Reshaping a minibinder against an NlpC/P60 domain

The starting design is a 75-residue, three-helix minibinder that lays its first helix along a largely hydrophobic surface of an NlpC/P60 domain-containing protein from Alphaproteobacteria. All structures and binding effects described here are computed, not measured.

Target: MHWATPYIGQPWSKHGQGPEAWNCWSFFRHVQQAHFEVETPMVPYADDLLVLARLFRDHQERGHWQPVTAYRDGDGVMMRTARYPIHVGVWLEVDGGRVLHCAAGSGVVCQSRRDLAANGWRIDGVYRHRGATS

Starting binder: MSSFFAFYFLFMQFVSELASDKFEGKKISDEELEELYDWAREEFERFLASPDPTEEKVVELLERVRERLPRLADR

Co-folded model of the target and the binder:
Amino acid sequence: MHWATPYIGQPWSKHGQGPEAWNCWSFFRHVQQAHFEVETPMVPYADDLLVLARLFRDHQERGHWQPVTAYRDGDGVMMRTARYPIHVGVWLEVDGGRVLHCAAGSGVVCQSRRDLAANGWRIDGVYRHRGATS
Amino acid sequence: MSSFFAFYFLFMQFVSELASDKFEGKKISDEELEELYDWAREEFERFLASPDPTEEKVVELLERVRERLPRLADR
Repeated sequence: MHWATPYIGQPWSKHGQGPEAWNCWSFFRHVQQAHFEVETPMVPYADDLLVLARLFRDHQERGHWQPVTAYRDGDGVMMRTARYPIHVGVWLEVDGGRVLHCAAGSGVVCQSRRDLAANGWRIDGVYRHRGATS
Repeated sequence: MSSFFAFYFLFMQFVSELASDKFEGKKISDEELEELYDWAREEFERFLASPDPTEEKVVELLERVRERLPRLADR
């Protein structure tokens, strides 16, 4: 059984930080930490300009992710639809390649590129963490 | 999003929430939303190119987003 299987169907929540429910970033962060030993910052659902400004100042993540064209387990997949301008998932080398992600309306799913396109997701880019060995 | 992955996500999430709040109950086309988001991405790239970004410069970026949205809502 693949380690991703227990996550499938876990619910989405706008402010979810796990383990009961996730938003797309908190799920991405959890997967990276738990299964790929990659640390990423928390991204709160923020509505205060000063909080946002301070988060920018405090983050040190810049430059850790490099664009790739040959995908591997653990690569970050940037996606969008018209309604969701920013979304993230994890590339997995299963069944010819799938993206593990948590989206509103579906919860945690693991979708092929064909399934992503059928659901309106466009891949904007794929990125690898410098410290990742996958 | 090569240079500030977490904050880029946060910024685009902020833009998306402001657009959702302003267009509740109004019709906005996918094309108009995509134009807003493309504009916002360009503003973010311009911000990243500036030297020594400060809290004040971040607030100015976010305020430009707030100012853009009323003009779209009036269409």

On helix 1, the binder's F5 and F9 meet the target's W25 and V88, while L10 and F14 meet its L52. Helix 2 runs beside the target's R80, A82 and P85, and helix 3 covers its L49, A53 and F56. Every replacement is made in the binder, starting from the best design so far.

1. Is Y37W harmful or helpful to the complex? Prediction: Neither; it is roughly neutral. On helix 2, tryptophan rests on the target's P85 as tyrosine does, and adds a hydrogen bond to the backbone of its A82. That bond brings no evident gain, so Y37 stays.

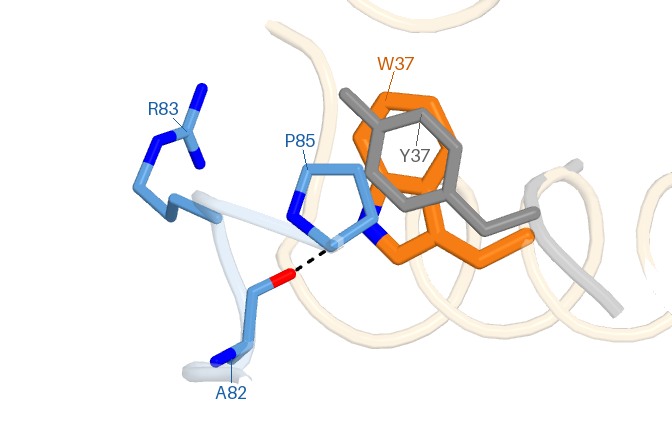
Y37W beside the target's A82, R83 and P85, with the old side chain in gray, the new one in orange and target residues in blue. Here and below, any dashes link polar atoms that lie close in one sampled model; the discussion ignores those that don't recur across predictions.

2. Is S3D/F7M/V58F worth making? Prediction: Probably, yes; binding is expected to improve. Near the N-terminus, D3 lies against the target's R62, which serine only grazes. M7 on helix 1 keeps the contact with the target's F56 and adds H59. F58 on helix 3 trades the target's A53 for L52 while staying on F56, and the binder's R66 gains contacts with the target's D47 and L49. Fuller packing may explain the gain, though the three replacements cannot be separated here. This becomes the best design so far.

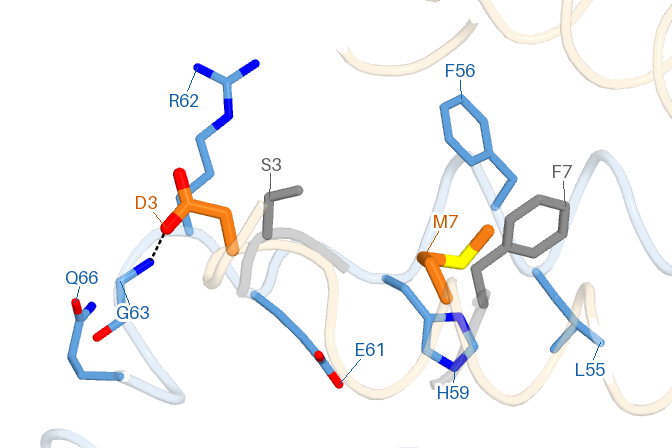
S3D and F7M, with target residues including F56, H59 and R62.

3. Does L10Y give better affinity than the best design so far? Prediction: No, poorer affinity. Leucine on helix 1 sits among the target's V43, L52 and L55. Tyrosine hydrogen-bonds to the backbone of the target's M42 but loses L52, suggesting that a long, polar-tipped ring fits this greasy site less well. L10 stays.

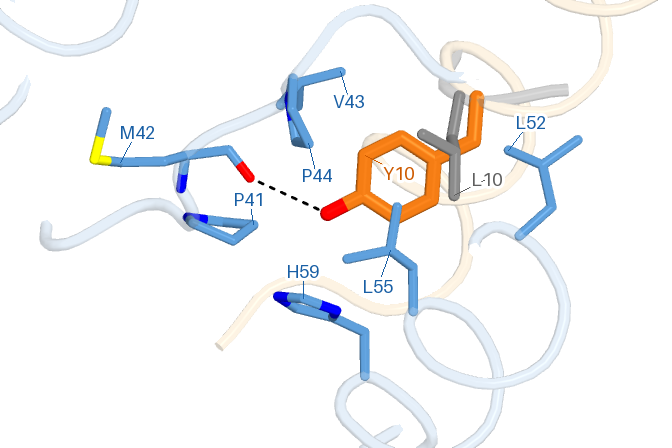
L10Y among target residues including M42, V43, L52 and L55.

4. What happens to binding in the F58L variant? Prediction: It likely goes down. Leucine keeps the target's F56 but touches A53 instead of L52, and the binder's R66 loses its contacts with the target's D47 and L49. The larger ring seems to seat helix 3 better, so F58 is retained.

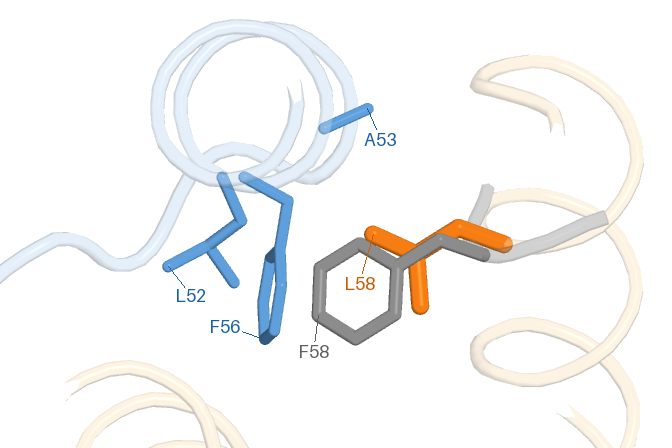
F58L with the target's L52, A53 and F56.

5. Is the S2W variant worse at binding than the best design so far? Prediction: No, it is about equivalent. Serine in the N-terminal loop has no lasting target contact, and tryptophan only brushes the target's R62 and G63. A large hydrophobic ring probably offers little without a surface to bury against. S2 stays.

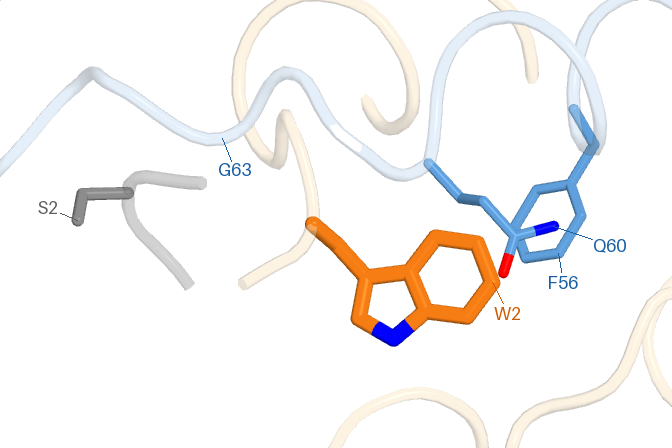
S2W near the target's F56, Q60 and G63, with the old binder laid onto the new pose.

6. Suppose we claim that P53A would impair recognition of the target. True? Prediction: Not true; recognition holds about steady. In the loop before helix 3, proline and alanine alike only skim the target's F56, so little changes at the interface. We keep P53.

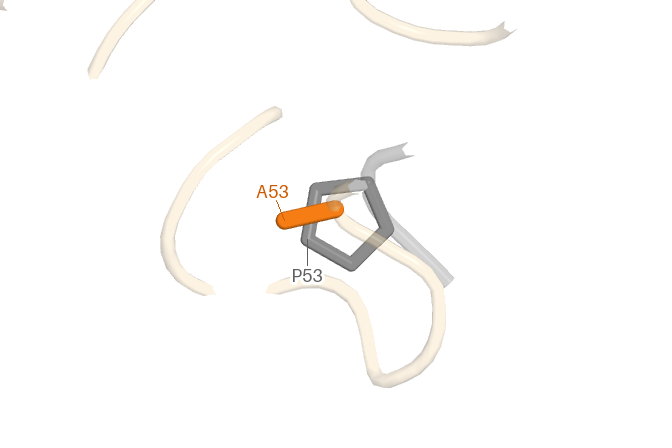
P53A, with no target residue close enough to be drawn.

7. Does Q13V/D30M/Y37L help or harm the complex? Prediction: It does great harm. Beforehand, Q13 on helix 1 hydrogen-bonds to the backbone of the target's P44. On helix 2, D30 forms a salt bridge with the target's R83, and Y37 lies on its P85. The new side chains can supply neither that hydrogen bond nor that charge pair, but the variant cannot be placed reliably on the target, so the cause stays open. It is dropped.

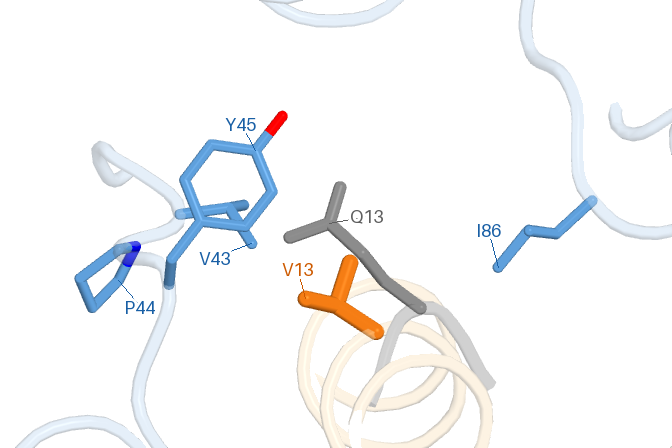
Q13V with the target's V43, P44, Y45 and I86.

8. What about E34I: is it worth it? Prediction: Not for binding; little change is expected. Glutamate and isoleucine on helix 2 both touch the target's A82. An alanine offers little surface to bury, which may be why extra hydrophobicity earns nothing. E34 remains.

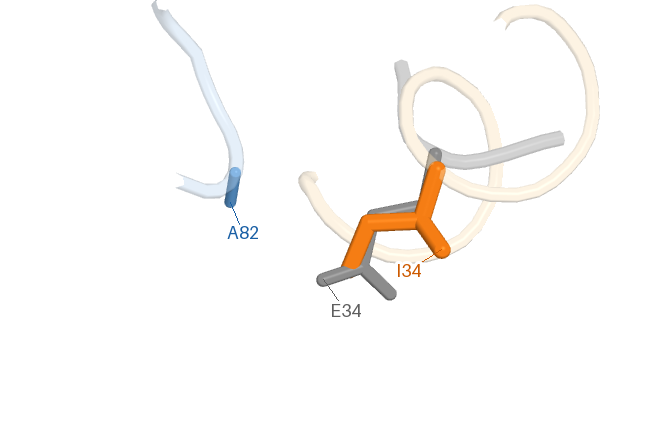
E34I next to the target's A82.

9. Does A6G/W39Y/F58A raise affinity above that of the best design so far? Prediction: No, affinity is far poorer. A6 on helix 1 normally touches the target's W25 and P41, and F58 its L52 and F56, while W39 on helix 2 has no regular target contact. The variant has no dependable modelled position. Losing the F58 ring is a plausible cause, given variant 4, but glycine can also loosen a helix and W39 may support the fold. None is kept.

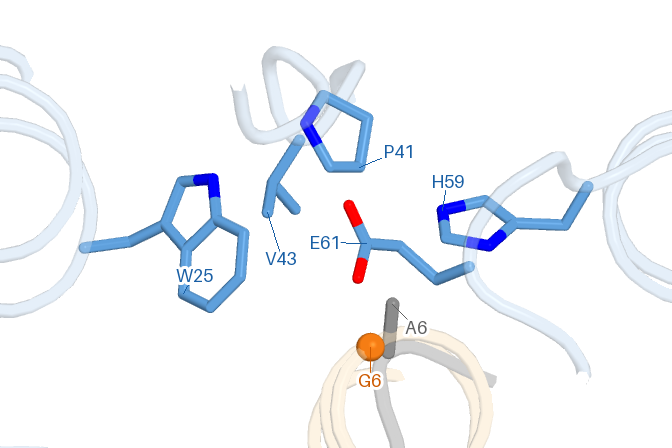
A6G with target residues including W25 and P41.

10. How does binding respond to F5W/M7R/E55L? Prediction: It likely stays put. W5 keeps most of phenylalanine's neighbors, losing the target's F28 and gaining G76 and V77. R7 hydrogen-bonds to the backbone of the target's F56 and trades H59 for Q60. On helix 3, L55 still touches the target's R57 but cannot form glutamate's salt bridge. Gains and losses may cancel, and the set is not adopted.

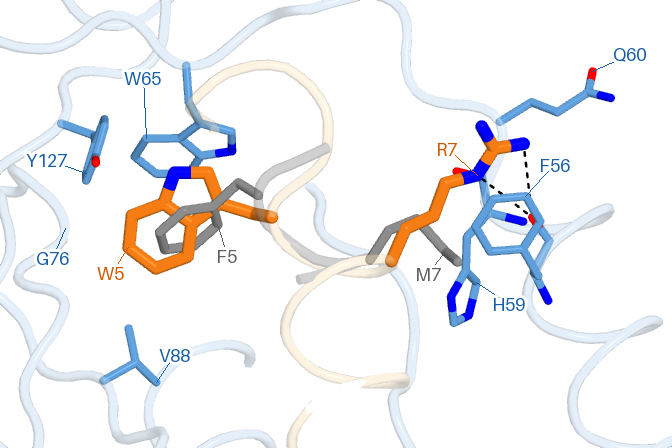
F5W and M7R, with target residues including F56, Q60, W65 and V88.

11. Does Q13M/L33A/Y37F bind worse than the best design so far? Prediction: No, about the same. M13 rests on the target's Y45 in place of glutamine's hydrogen bond to P44. On helix 2, A33 largely loses leucine's contact with the target's R83, while F37 touches both R83 and P85. Neither that hydrogen bond nor the tyrosine hydroxyl appears essential, at least in this combination. We carry none forward.

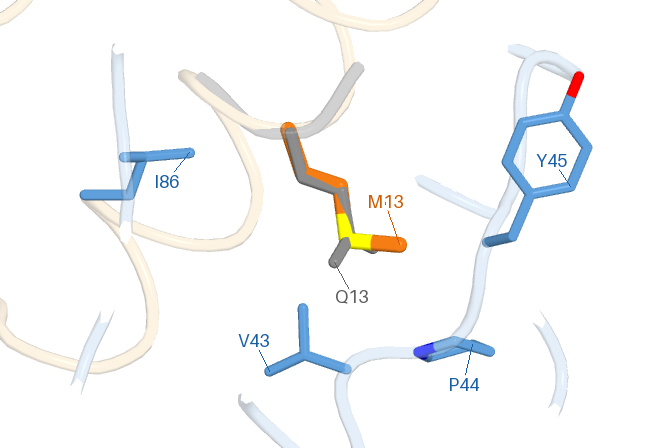
Q13M with the target's V43, P44, Y45 and I86.

12. True or false: E34L would impair recognition? Prediction: False; recognition is about unchanged. Leucine touches the target's A82 just as glutamate and isoleucine do. The binder's R66 loses its hydrogen bond to the target's D47 backbone without evident cost, as also happens in variant 5. E34 stays.

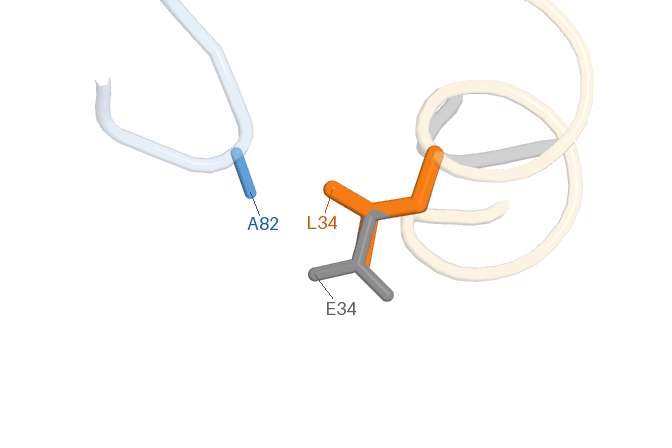
E34L next to the target's A82.

13. Is F9L harmful or helpful? Prediction: Helpful. On helix 1, leucine keeps the target's W25, V43, I86 and V88 but gives up phenylalanine's contacts with C24, M78 and H87. The binder's F5 and A6 leave the target's W25, and Q13 loses its hydrogen bond. Meanwhile, the binder's M1 and S2 gain backbone hydrogen bonds to the target's G63 and Q66, respectively. The smaller side chain may let the helix settle so that its N-terminus can engage. This is now the best design so far.

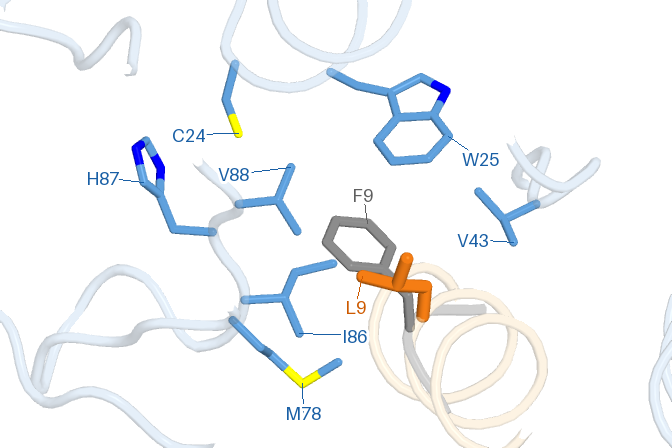
F9L among target residues including W25, V43, I86 and V88.

14. Would D38W/F47M/L62Y be worthwhile? Prediction: Probably not; binding is expected to fall sharply. On helix 2, W38 lies against the target's R80, R83 and P85 but forfeits aspartate's salt bridge to R80, and M47 hardly reaches the target's F56, which phenylalanine covers. On helix 3, Y62 keeps leucine's contacts with the target's L49 and L52. The binder shifts and loses N-terminal hydrogen bonds. No single replacement can be blamed, and all are discarded.

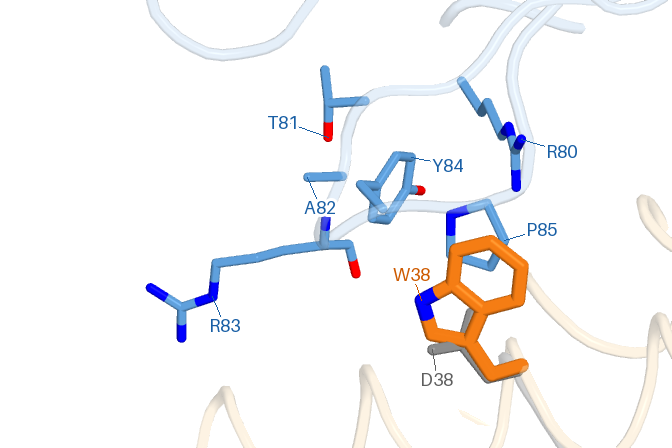
D38W with target residues including R80, R83 and P85, the old binder laid onto the new pose.

15. Does M1Y/S2N/L10F improve affinity over the best design so far? Prediction: No, affinity is much poorer. M1 and S2 hydrogen-bond through their backbones to the target's G63, Q60 and Q66, whereas Y1 has no stable contact and N2 only grazes its W65. F10 loses the target's L52 and F56 and picks up H59. This echoes L10Y, but the detached N-terminus could matter as much. The variant is set aside.

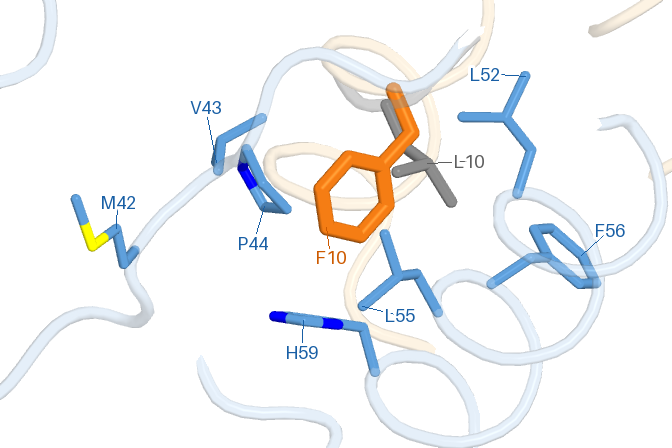
L10F among target residues including V43, L52, L55 and F56.

16. What becomes of binding with D3S/Q13E/F58L? Prediction: It likely drops steeply. D3 hydrogen-bonds to the backbone of the target's H59, H64 and W65, while serine makes only glancing contact. E13 leaves the target's Y45, and L58 keeps its F56 but loses L52 and A53. The binder's M1 and S2 lose contacts too. F58L is unfavorable alone in variant 4, and the other replacements may add to the damage. None is kept.

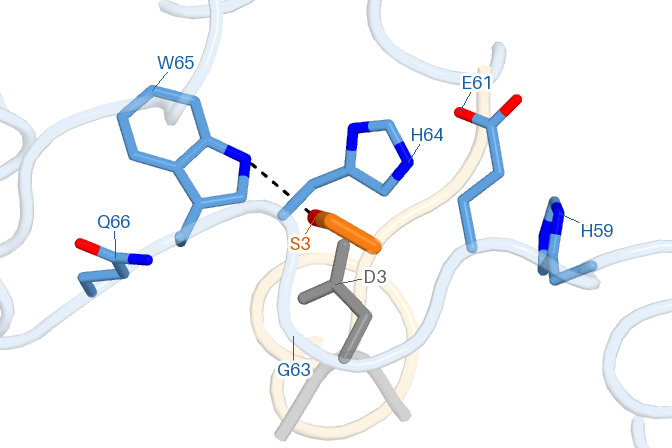
D3S with target residues including H59, H64 and W65.

17. Is the F47A variant worse at binding than the best design so far? Prediction: Yes, far worse. Phenylalanine on helix 2 lies against the target's F56, and alanine makes no steady target contact. The binder's F11 and L62 now touch that residue, while its M1 and S2 lose contacts. The ring probably both covers the target's F56 and holds nearby binder side chains in place. F47 stays.

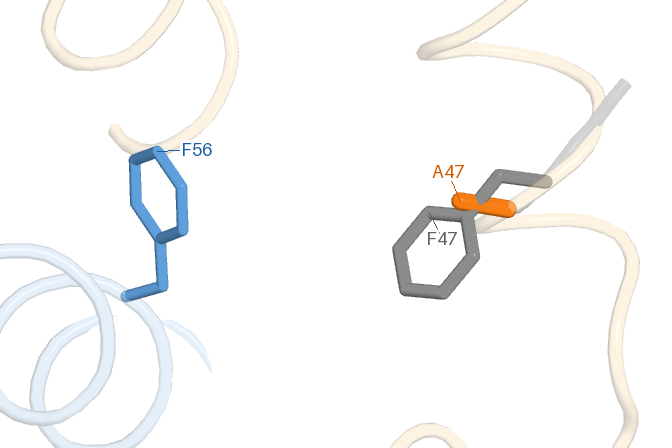
F47A beside the target's F56.

The best design overall is variant 13, carrying S3D/F7M/F9L/V58F. It is predicted to bind far better than the start, with a confidently modelled interface.

Final binder: MSDFFAMYLLFMQFVSELASDKFEGKKISDEELEELYDWAREEFERFLASPDPTEEKFVELLERVRERLPRLADR

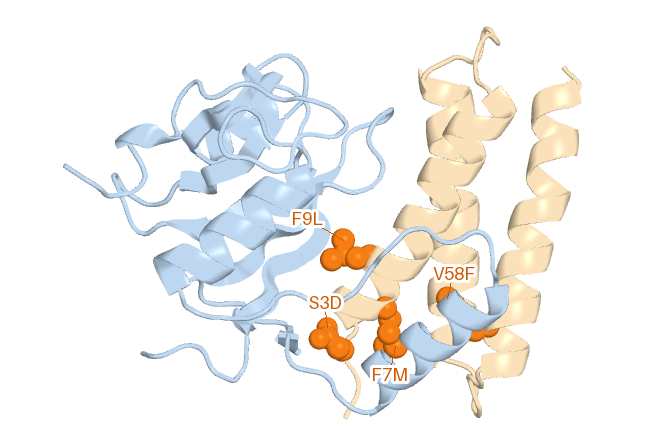
The final complex, with the target in pale blue, the binder in pale orange and side chains that differ from the start as orange spheres.

What, then, does this target want? The predictions favor aromatic rings at binder positions 47 and 58, around the target's F56 and L52. On helix 1 they favor leucine over a ring at position 9, facing the target's W25 and V88, and at position 10, facing its V43 and L55. The binder's F5, M7 and F14 extend this hydrophobic face.

The favored design also has an N-terminus, including D3, hydrogen-bonded along the target's H59 to Q66, and acidic D30 and D38 paired with the target's R83 and R80, although none of these side chains is tested alone. Extra hydrophobic bulk at binder positions 2, 34 or 37 brings no predicted gain. The predictions argue against shrinking F47 or F58, enlarging L10, or making changes that pull the N-terminus off the target.